A Nanobody Against a Bacterial Four-Helix Bundle Protein

The starting design is a 125-residue nanobody that rests all three binding loops, CDR1 to CDR3, against the helices of a bacterial four-helix bundle protein. Structures and outcomes alike are computed rather than measured, with each sequence change judged from a prediction of the interface.

Target: MGNYKELIVWQKSVDLVTDIYSCTKNFPKEELYSLTSQIRRSSISIPSNIAEGHSRRSQIDYLQFLKIARGSCAEFETQLIISKNLNYLNTDEFDHLSKKSEEIAKMLNALITKLQTNS

Starting design: QVQLQESGGGLVQAGGSLRLSCAASGRTSSVYYFGWFRQAPGKEREFVAAIKWLSGITKYVDSVKGRFTISRDNSKNTVYLEMNSLKPEDTAVYYCGATEKWSPDYSRPENYDYWGQGTQVTVSS

Predicted structure:
Amino acid sequence: MGNYKELIVWQKSVDLVTDIYSCTKNFPKEELYSLTSQIRRSSISIPSNIAEGHSRRSQIDYLQFLKIARGSCAEFETQLIISKNLNYLNTDEFDHLSKKSEEIAKMLNALITKLQTNS
Amino acid sequence: QVQLQESGGGLVQAGGSLRLSCAASGRTSSVYYFGWFRQAPGKEREFVAAIKWLSGITKYVDSVKGRFTISRDNSKNTVYLEMNSLKPEDTAVYYCGATEKWSPDYSRPENYDYWGQGTQVTVSS
């Protein structure tokens, strides 16, 4: 795969980012430079790190960036839970975002395992 | 495991309006996209409109832009298609579809996992 844009995990991660920008539009104004900016940043970091690792043409670098993306998934999931507990997200929004985040994390773990086994 | 039921079809004069509803039940929290498609006799199912369930981002086929509006009501698990300025060429069976598997192209019927039974829309001149 020479083009990271063909990776399903990247495509799904980009889609997650668009969902977060939509869902956070109605977060309280006081969160704009706090929780809102943090959850948007962690969501963007997921596809950004996948793309950067893939582009470096080094399996060691690719693995390292995939692990960073996985860490961003954990940060994002934590911020999702906080957002639900504060009632910034309703149950349907939380369930959709959590499902998509879980699927992305599983895809990242599978890629990480594959690269570690082959190295 | 998603069940879809369309309603709201009927006979209407050209220039008229109809509102279609698609009631979803089952595991609707796992749906990524809902779409409206239509099928005229002897033709393949044609994309009309789609909505990303969570973000509300929409897409339309060019022939219905400005006339049709897709929307959602998450509290009722219902997707709507508001059809205005109807033309005889809009006559078809309208189907609601849902995707449980994520796909980058939600305008293709083969990417939809669940379908309703359809509702007839007939536009007389």

Residues are numbered sequentially along each chain, without an antibody numbering scheme. In CDR1, Ser29 and Val31 make backbone hydrogen bonds to target His96, while Tyr32 meets target Lys100 and Glu103. In CDR2, Lys52 pairs with target Asp15, Ser55 bonds to target Ser22, and Leu54 lies against target Asp19, Cys23, Glu93, His96 and Leu97. Trp102 of CDR3 covers target Gln11, Lys12 and Asp15. Every mutation is made in the binder, on the running best.

The first step changes Val31 to Ile and Trp102 to Gln, where the valine bonds to target His96 and the tryptophan both covers and hydrogen-bonds to target Asp15. Once these are introduced, the nanobody is predicted to be a far weaker binder, with no reliable pose. Losing the broad indole ring is a plausible cause, though the mutations are not separated.

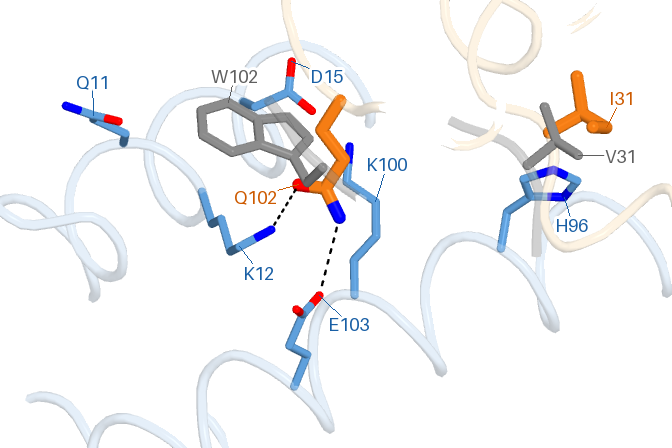
Val31 to Ile and Trp102 to Gln near target Gln11, Lys12, Asp15 and His96, with old side chains gray, new ones orange and target residues blue. The close-ups each come from a single predicted structure, whose polar contacts are dashed; only those that persist from model to model count as bonds in the text.

The next step changes Lys52 to Ser and Trp53 to Tyr. The lysine makes a salt bridge with target Asp15 and a hydrogen bond to target Thr18, while the tryptophan only grazes target His96. Against the running best, predicted binding is far stronger, and both mutations are carried forward. Ser52 has no persistent contact, but Tyr53 now rests on target His96. The smaller ring may fit better, or removing the lysine may let the loop settle; either way, the salt bridge appears dispensable.

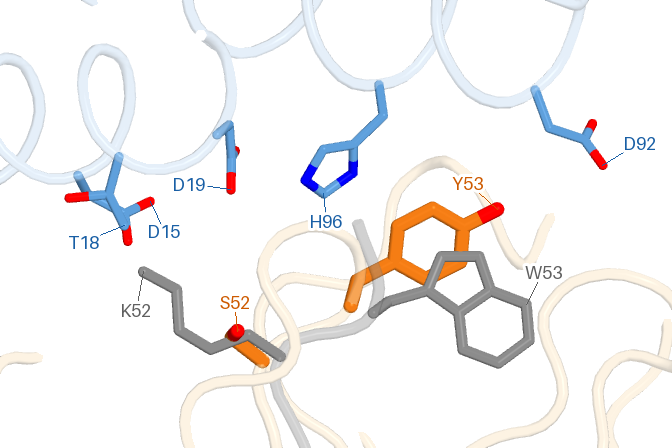
Lys52 to Ser and Trp53 to Tyr near target Asp15, Thr18 and His96.

Tyr53 to Pro then alters that ring on target His96, together with Glu100 to Ser at a CDR3 residue whose backbone bonds to target Lys99. Under this pair, predicted affinity moves sharply downward. Pro53 still touches the histidine, but Ser100 has no lasting contact. Ser29 leaves target Asp92, which pairs with binder Arg72 instead, and Thr28 and Ser55 gain backbone bonds. The rearrangement suggests a shifted fit, perhaps because proline constrains CDR2.

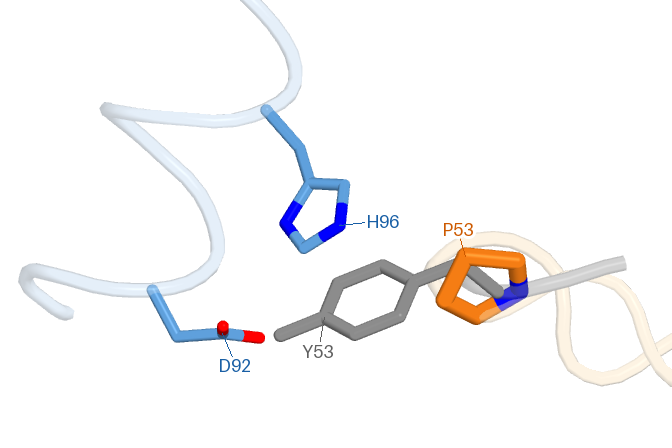
Tyr53 to Pro near target Asp92 and His96.

The following step combines Thr28 to Ile, Val31 to Met and Thr99 to Ser. Of the old residues, only Val31 has a steady contact, its backbone bond to target His96. The predicted verdict is stabilizing for binding, and all three join the running best. Met31 keeps the bond, while Ile28 and Ser99 stay uninvolved. The gains lie elsewhere: Ser30 bonds to target Lys99, Tyr32 reaches target His96, and Pro104 meets target Ile8. The benefit is probably indirect, through loop shape, and cannot be assigned to one mutation.

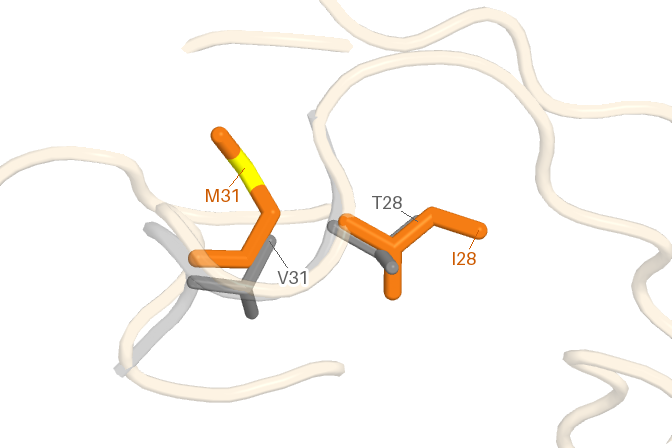
Val31 to Met and Thr28 to Ile, with no target residue close enough to draw.

Ser30 to Asp and Tyr32 to Leu come next. The serine rests on target Lys99 and bonds to it through the backbone; the tyrosine lies against target His96, Lys100 and Glu103 and hydrogen-bonds to target Lys99 and Glu103. What the pair produces is much weaker predicted binding, without a dependable pose. Leucine has neither a flat ring nor a hydroxyl, which may outweigh any attraction between the new aspartate and the lysine.

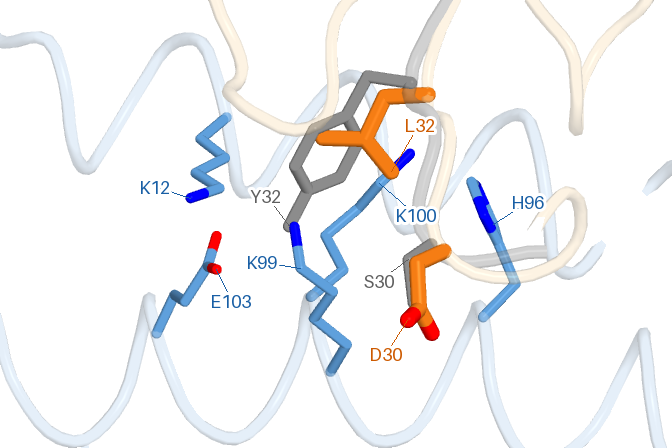
Ser30 to Asp and Tyr32 to Leu, laid onto the earlier pose near target His96, Lys99, Lys100 and Glu103.

Another step changes Ser30 to Gly, beside target Lys99, and Leu54 to Asp, where the leucine contacts target Asp19, Cys23, His96 and Leu97. With these in place, the modelled binder becomes far weaker and cannot be positioned with confidence. Aspartate would bury a charge in a partly nonpolar patch beside another acid, and glycine may also loosen CDR1.

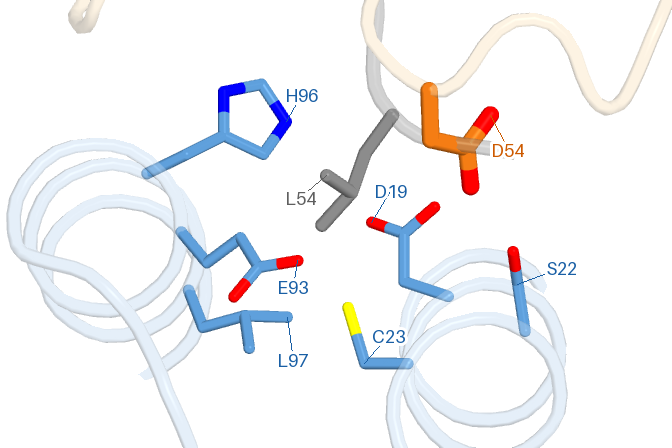
Leu54 to Asp, laid onto the earlier pose near target Asp19, Cys23, His96 and Leu97.

Ser29 to Tyr, Ser55 to Ala and Pro104 to Ile involve all three loops. Ser29 touches target Asp92 and bonds to target His96, Ser55 brushes target Thr18, Asp19 and Ser22, and Pro104 sits on target Ile8 and Gln11. Compared with the running best, predicted binding is weaker. Tyr29 adds target Asp95, Ala55 engages target Thr18 and Asp19, and Ile104 trades target Ile8 for Lys12. Leu54 and Trp102 also gain contacts. However, Ser30 no longer rests on target Lys99, and Met31 and Tyr32 lose their bonds to target His96 and Glu103 respectively. The additions apparently fail to repay this disturbance of CDR1.

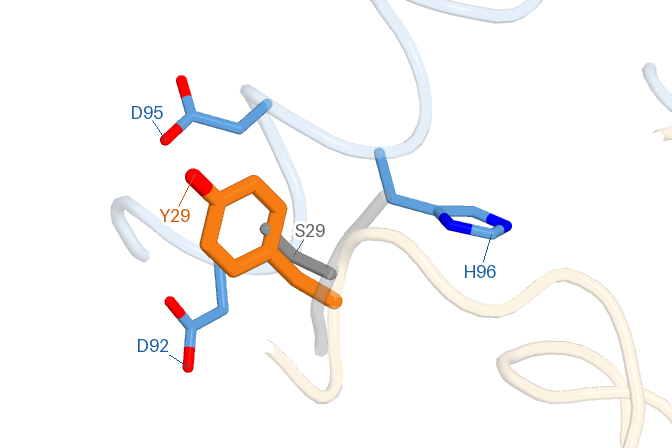
Ser29 to Tyr near target Asp92, Asp95 and His96.

Tyr53 to Arg and Ser55 to Gly replace the ring on target His96 and the serine lying loosely by target Thr18, Asp19 and Ser22. Under these mutations, computed affinity falls steeply, and no credible pose emerges. A flexible, charged arginine may cover the histidine poorly, while glycine could make the turn around Leu54 too mobile.

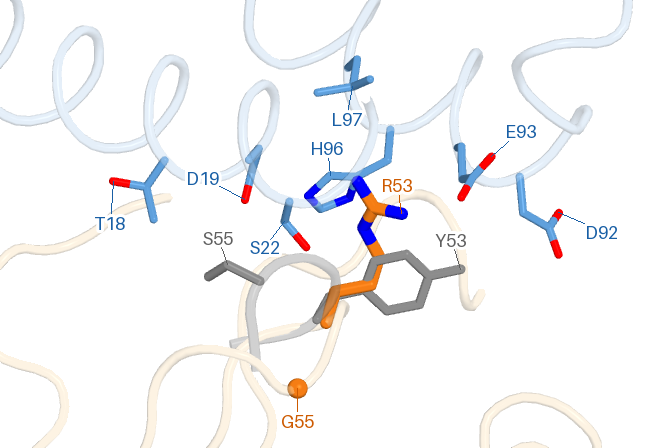
Tyr53 to Arg and Ser55 to Gly, laid onto the earlier pose near target Thr18, Asp19, Ser22 and His96.

The next variant carries Ser29 to Asp, Tyr32 to Phe and Ile57 to Lys. Ser29 adjoins target Asp92 and His96, Tyr32 bonds to target Lys99 and Glu103, and Ile57 skims target Thr18. The change is predicted to be strongly destabilizing for binding, leaving the pose uncertain. Phenylalanine lacks the hydrogen-bonding hydroxyl, and Asp29 would face a like charge, so there are at least two possible causes.

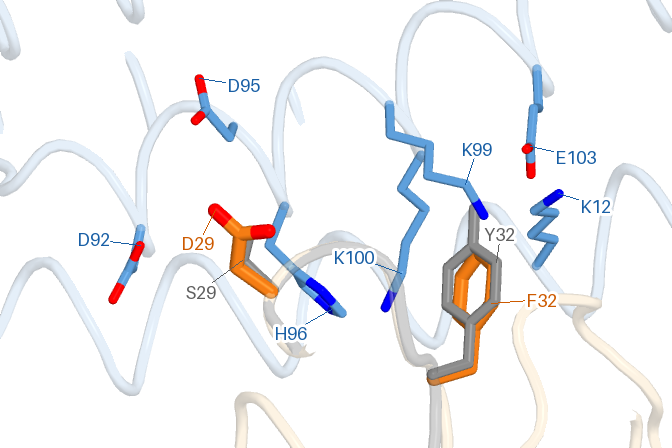
Ser29 to Asp and Tyr32 to Phe, laid onto the earlier pose near target Asp92, His96, Lys99 and Glu103.

Ser30 to Val and Glu100 to Ala alter two residues with backbone bonds to target Lys99, while Tyr53 to Phe alters the ring on target His96. Together they produce weaker predicted binding. All these contacts survive, and Leu54 adds target Glu93, so the contacts do not explain the decline. Losing glutamate's negative charge near the target's lysines is one possibility.

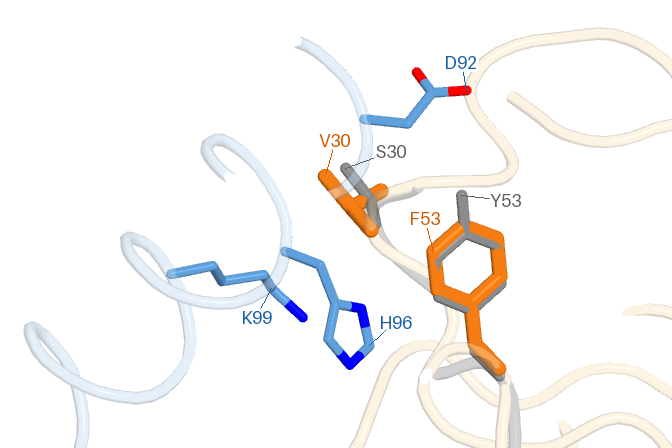
Ser30 to Val and Tyr53 to Phe near target Asp92, His96 and Lys99.

In CDR3, Glu100 to Asp shortens the residue bonded to target Lys99, and Trp102 to Arg replaces the ring spanning target Ile8, Gln11, Lys12 and Asp15. Once both are introduced, the nanobody is expected to bind far more weakly, and its placement is unresolved. Arginine could pair with target Asp15, but it would approach target Lys12 and probably cover the helix less well.

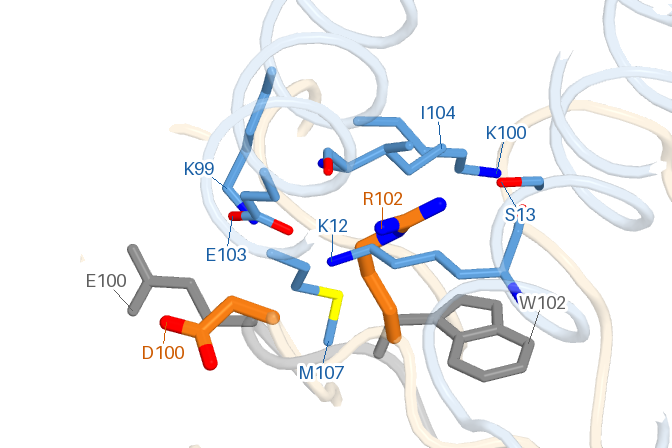
Glu100 to Asp and Trp102 to Arg, laid onto the earlier pose near target Lys12, Lys99, Lys100 and Glu103.

Ser29 to Leu, beside target Asp92 and His96, is then paired with Trp102 to Met, over the stretch from target Ile8 to Asp15. Relative to the running best, modelled binding is far weaker, with no trustworthy pose. Methionine is hydrophobic but lacks the indole's breadth and hydrogen-bond donor, and leucine may suit its acidic neighbor poorly.

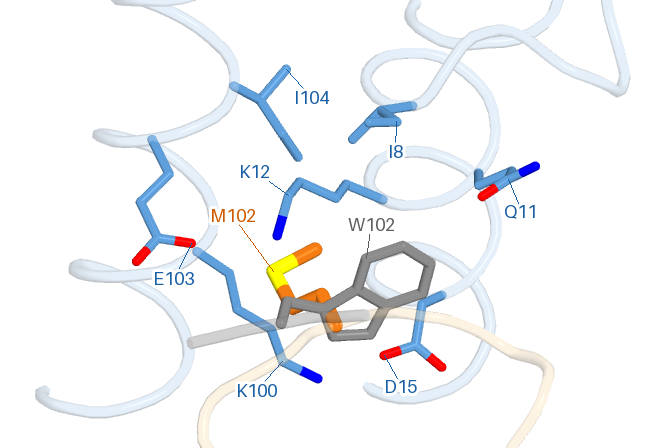
Trp102 to Met near target Ile8, Gln11, Lys12 and Asp15.

Ile57 to Val trims a residue that hardly reaches target Thr18, while Trp102 to Tyr exchanges the ring bonded to target Asp15. Under this pair, predicted affinity moves far downward. Val57 remains marginal. Tyr102 keeps a bond to target Asp15, bonds to target Lys12 and reaches target Lys100, Glu103 and Ile104, but leaves target Ile8 and Gln11. Meanwhile, Ser30, Met31 and Tyr32 each lose a contact. The tyrosine seems to settle in a different place, at the expense of CDR1.

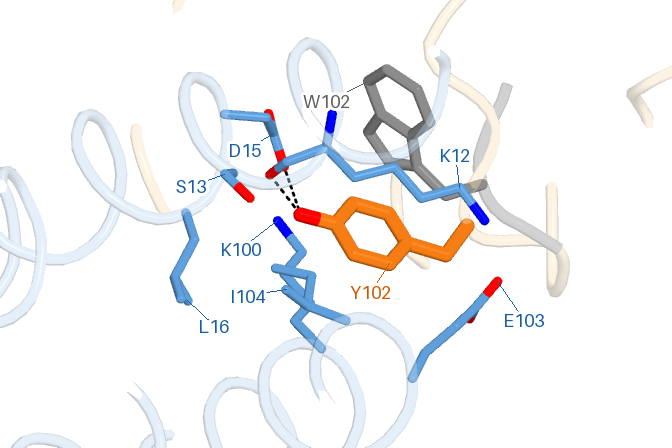
Trp102 to Tyr near target Lys12, Asp15, Lys100, Glu103 and Ile104.

Met31 to Ser and Tyr32 to Trp change the residue with a backbone bond to target His96 and its neighbor against target His96, Lys100 and Glu103. The computed verdict is heavily destabilizing, and no convincing pose is found. Tryptophan may be too bulky to reproduce the tyrosine's bonds, and serine may support the loop less well.

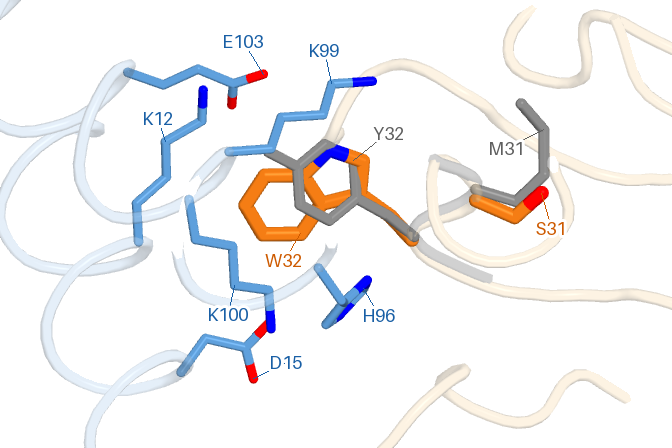
Met31 to Ser and Tyr32 to Trp near target His96, Lys99, Lys100 and Glu103.

A further step makes Ser29 to Arg, beside target Asp92 and His96; Ser55 to Asp, at a residue grazing target Thr18, Asp19 and Ser22; and Tyr106 to Phe, in faint contact with target Asp15. The result is much weaker predicted binding, with the pose in doubt. Asp55 could repel target Asp19, and arginine may crowd CDR1 despite its complementary charge.

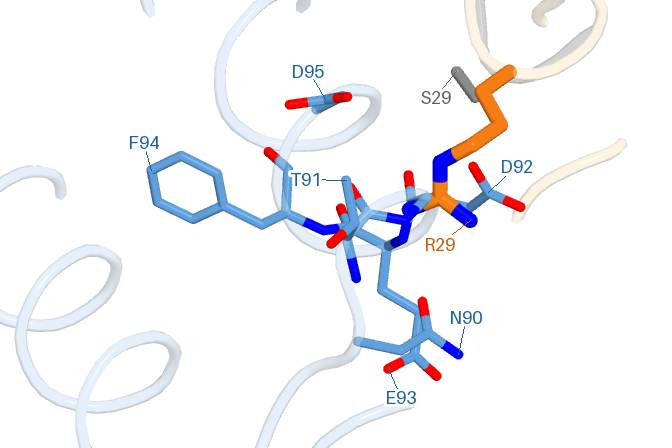
Ser29 to Arg, laid onto the earlier pose near target Asp92, Glu93 and Asp95.

The best design overall comes from the fourth step and carries Thr28 to Ile, Val31 to Met, Lys52 to Ser, Trp53 to Tyr and Thr99 to Ser. Its interface is modelled with confidence, and it is predicted to bind far better than the start.

Final design: QVQLQESGGGLVQAGGSLRLSCAASGRISSMYYFGWFRQAPGKEREFVAAISYLSGITKYVDSVKGRFTISRDNSKNTVYLEMNSLKPEDTAVYYCGASEKWSPDYSRPENYDYWGQGTQVTVSS

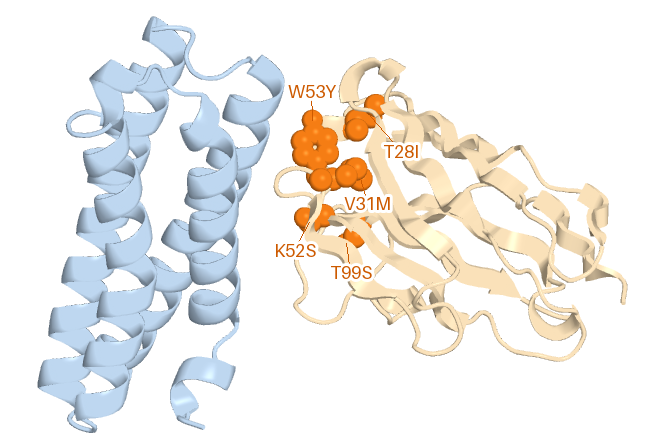
The final complex, with the target pale blue, the binder pale orange and side chains that differ from the start as orange spheres.

Because mutations always came in groups, the preferences at single positions remain inferences. The predictions favor a binder that surrounds target His96 with the backbone of Ser29 and Met31 and the side chains of Tyr32, Tyr53 and Leu54, and that holds target Lys99 through Ser30 and Glu100. Position 32 appears to need tyrosine, with both ring and hydroxyl, and position 54 a nonpolar side chain against target Cys23 and Leu97. Position 102 favors tryptophan, spanning target Ile8 to Asp15 with Pro104 alongside. Small serines suit positions 29, 30, 52 and 55, and no salt bridge from position 52 seems necessary. The predictions argue against acids facing target Asp19 or Asp92, proline or arginine at 53, replacing Tyr32 or Trp102, and gaining contacts at the cost of CDR1's hydrogen bonds.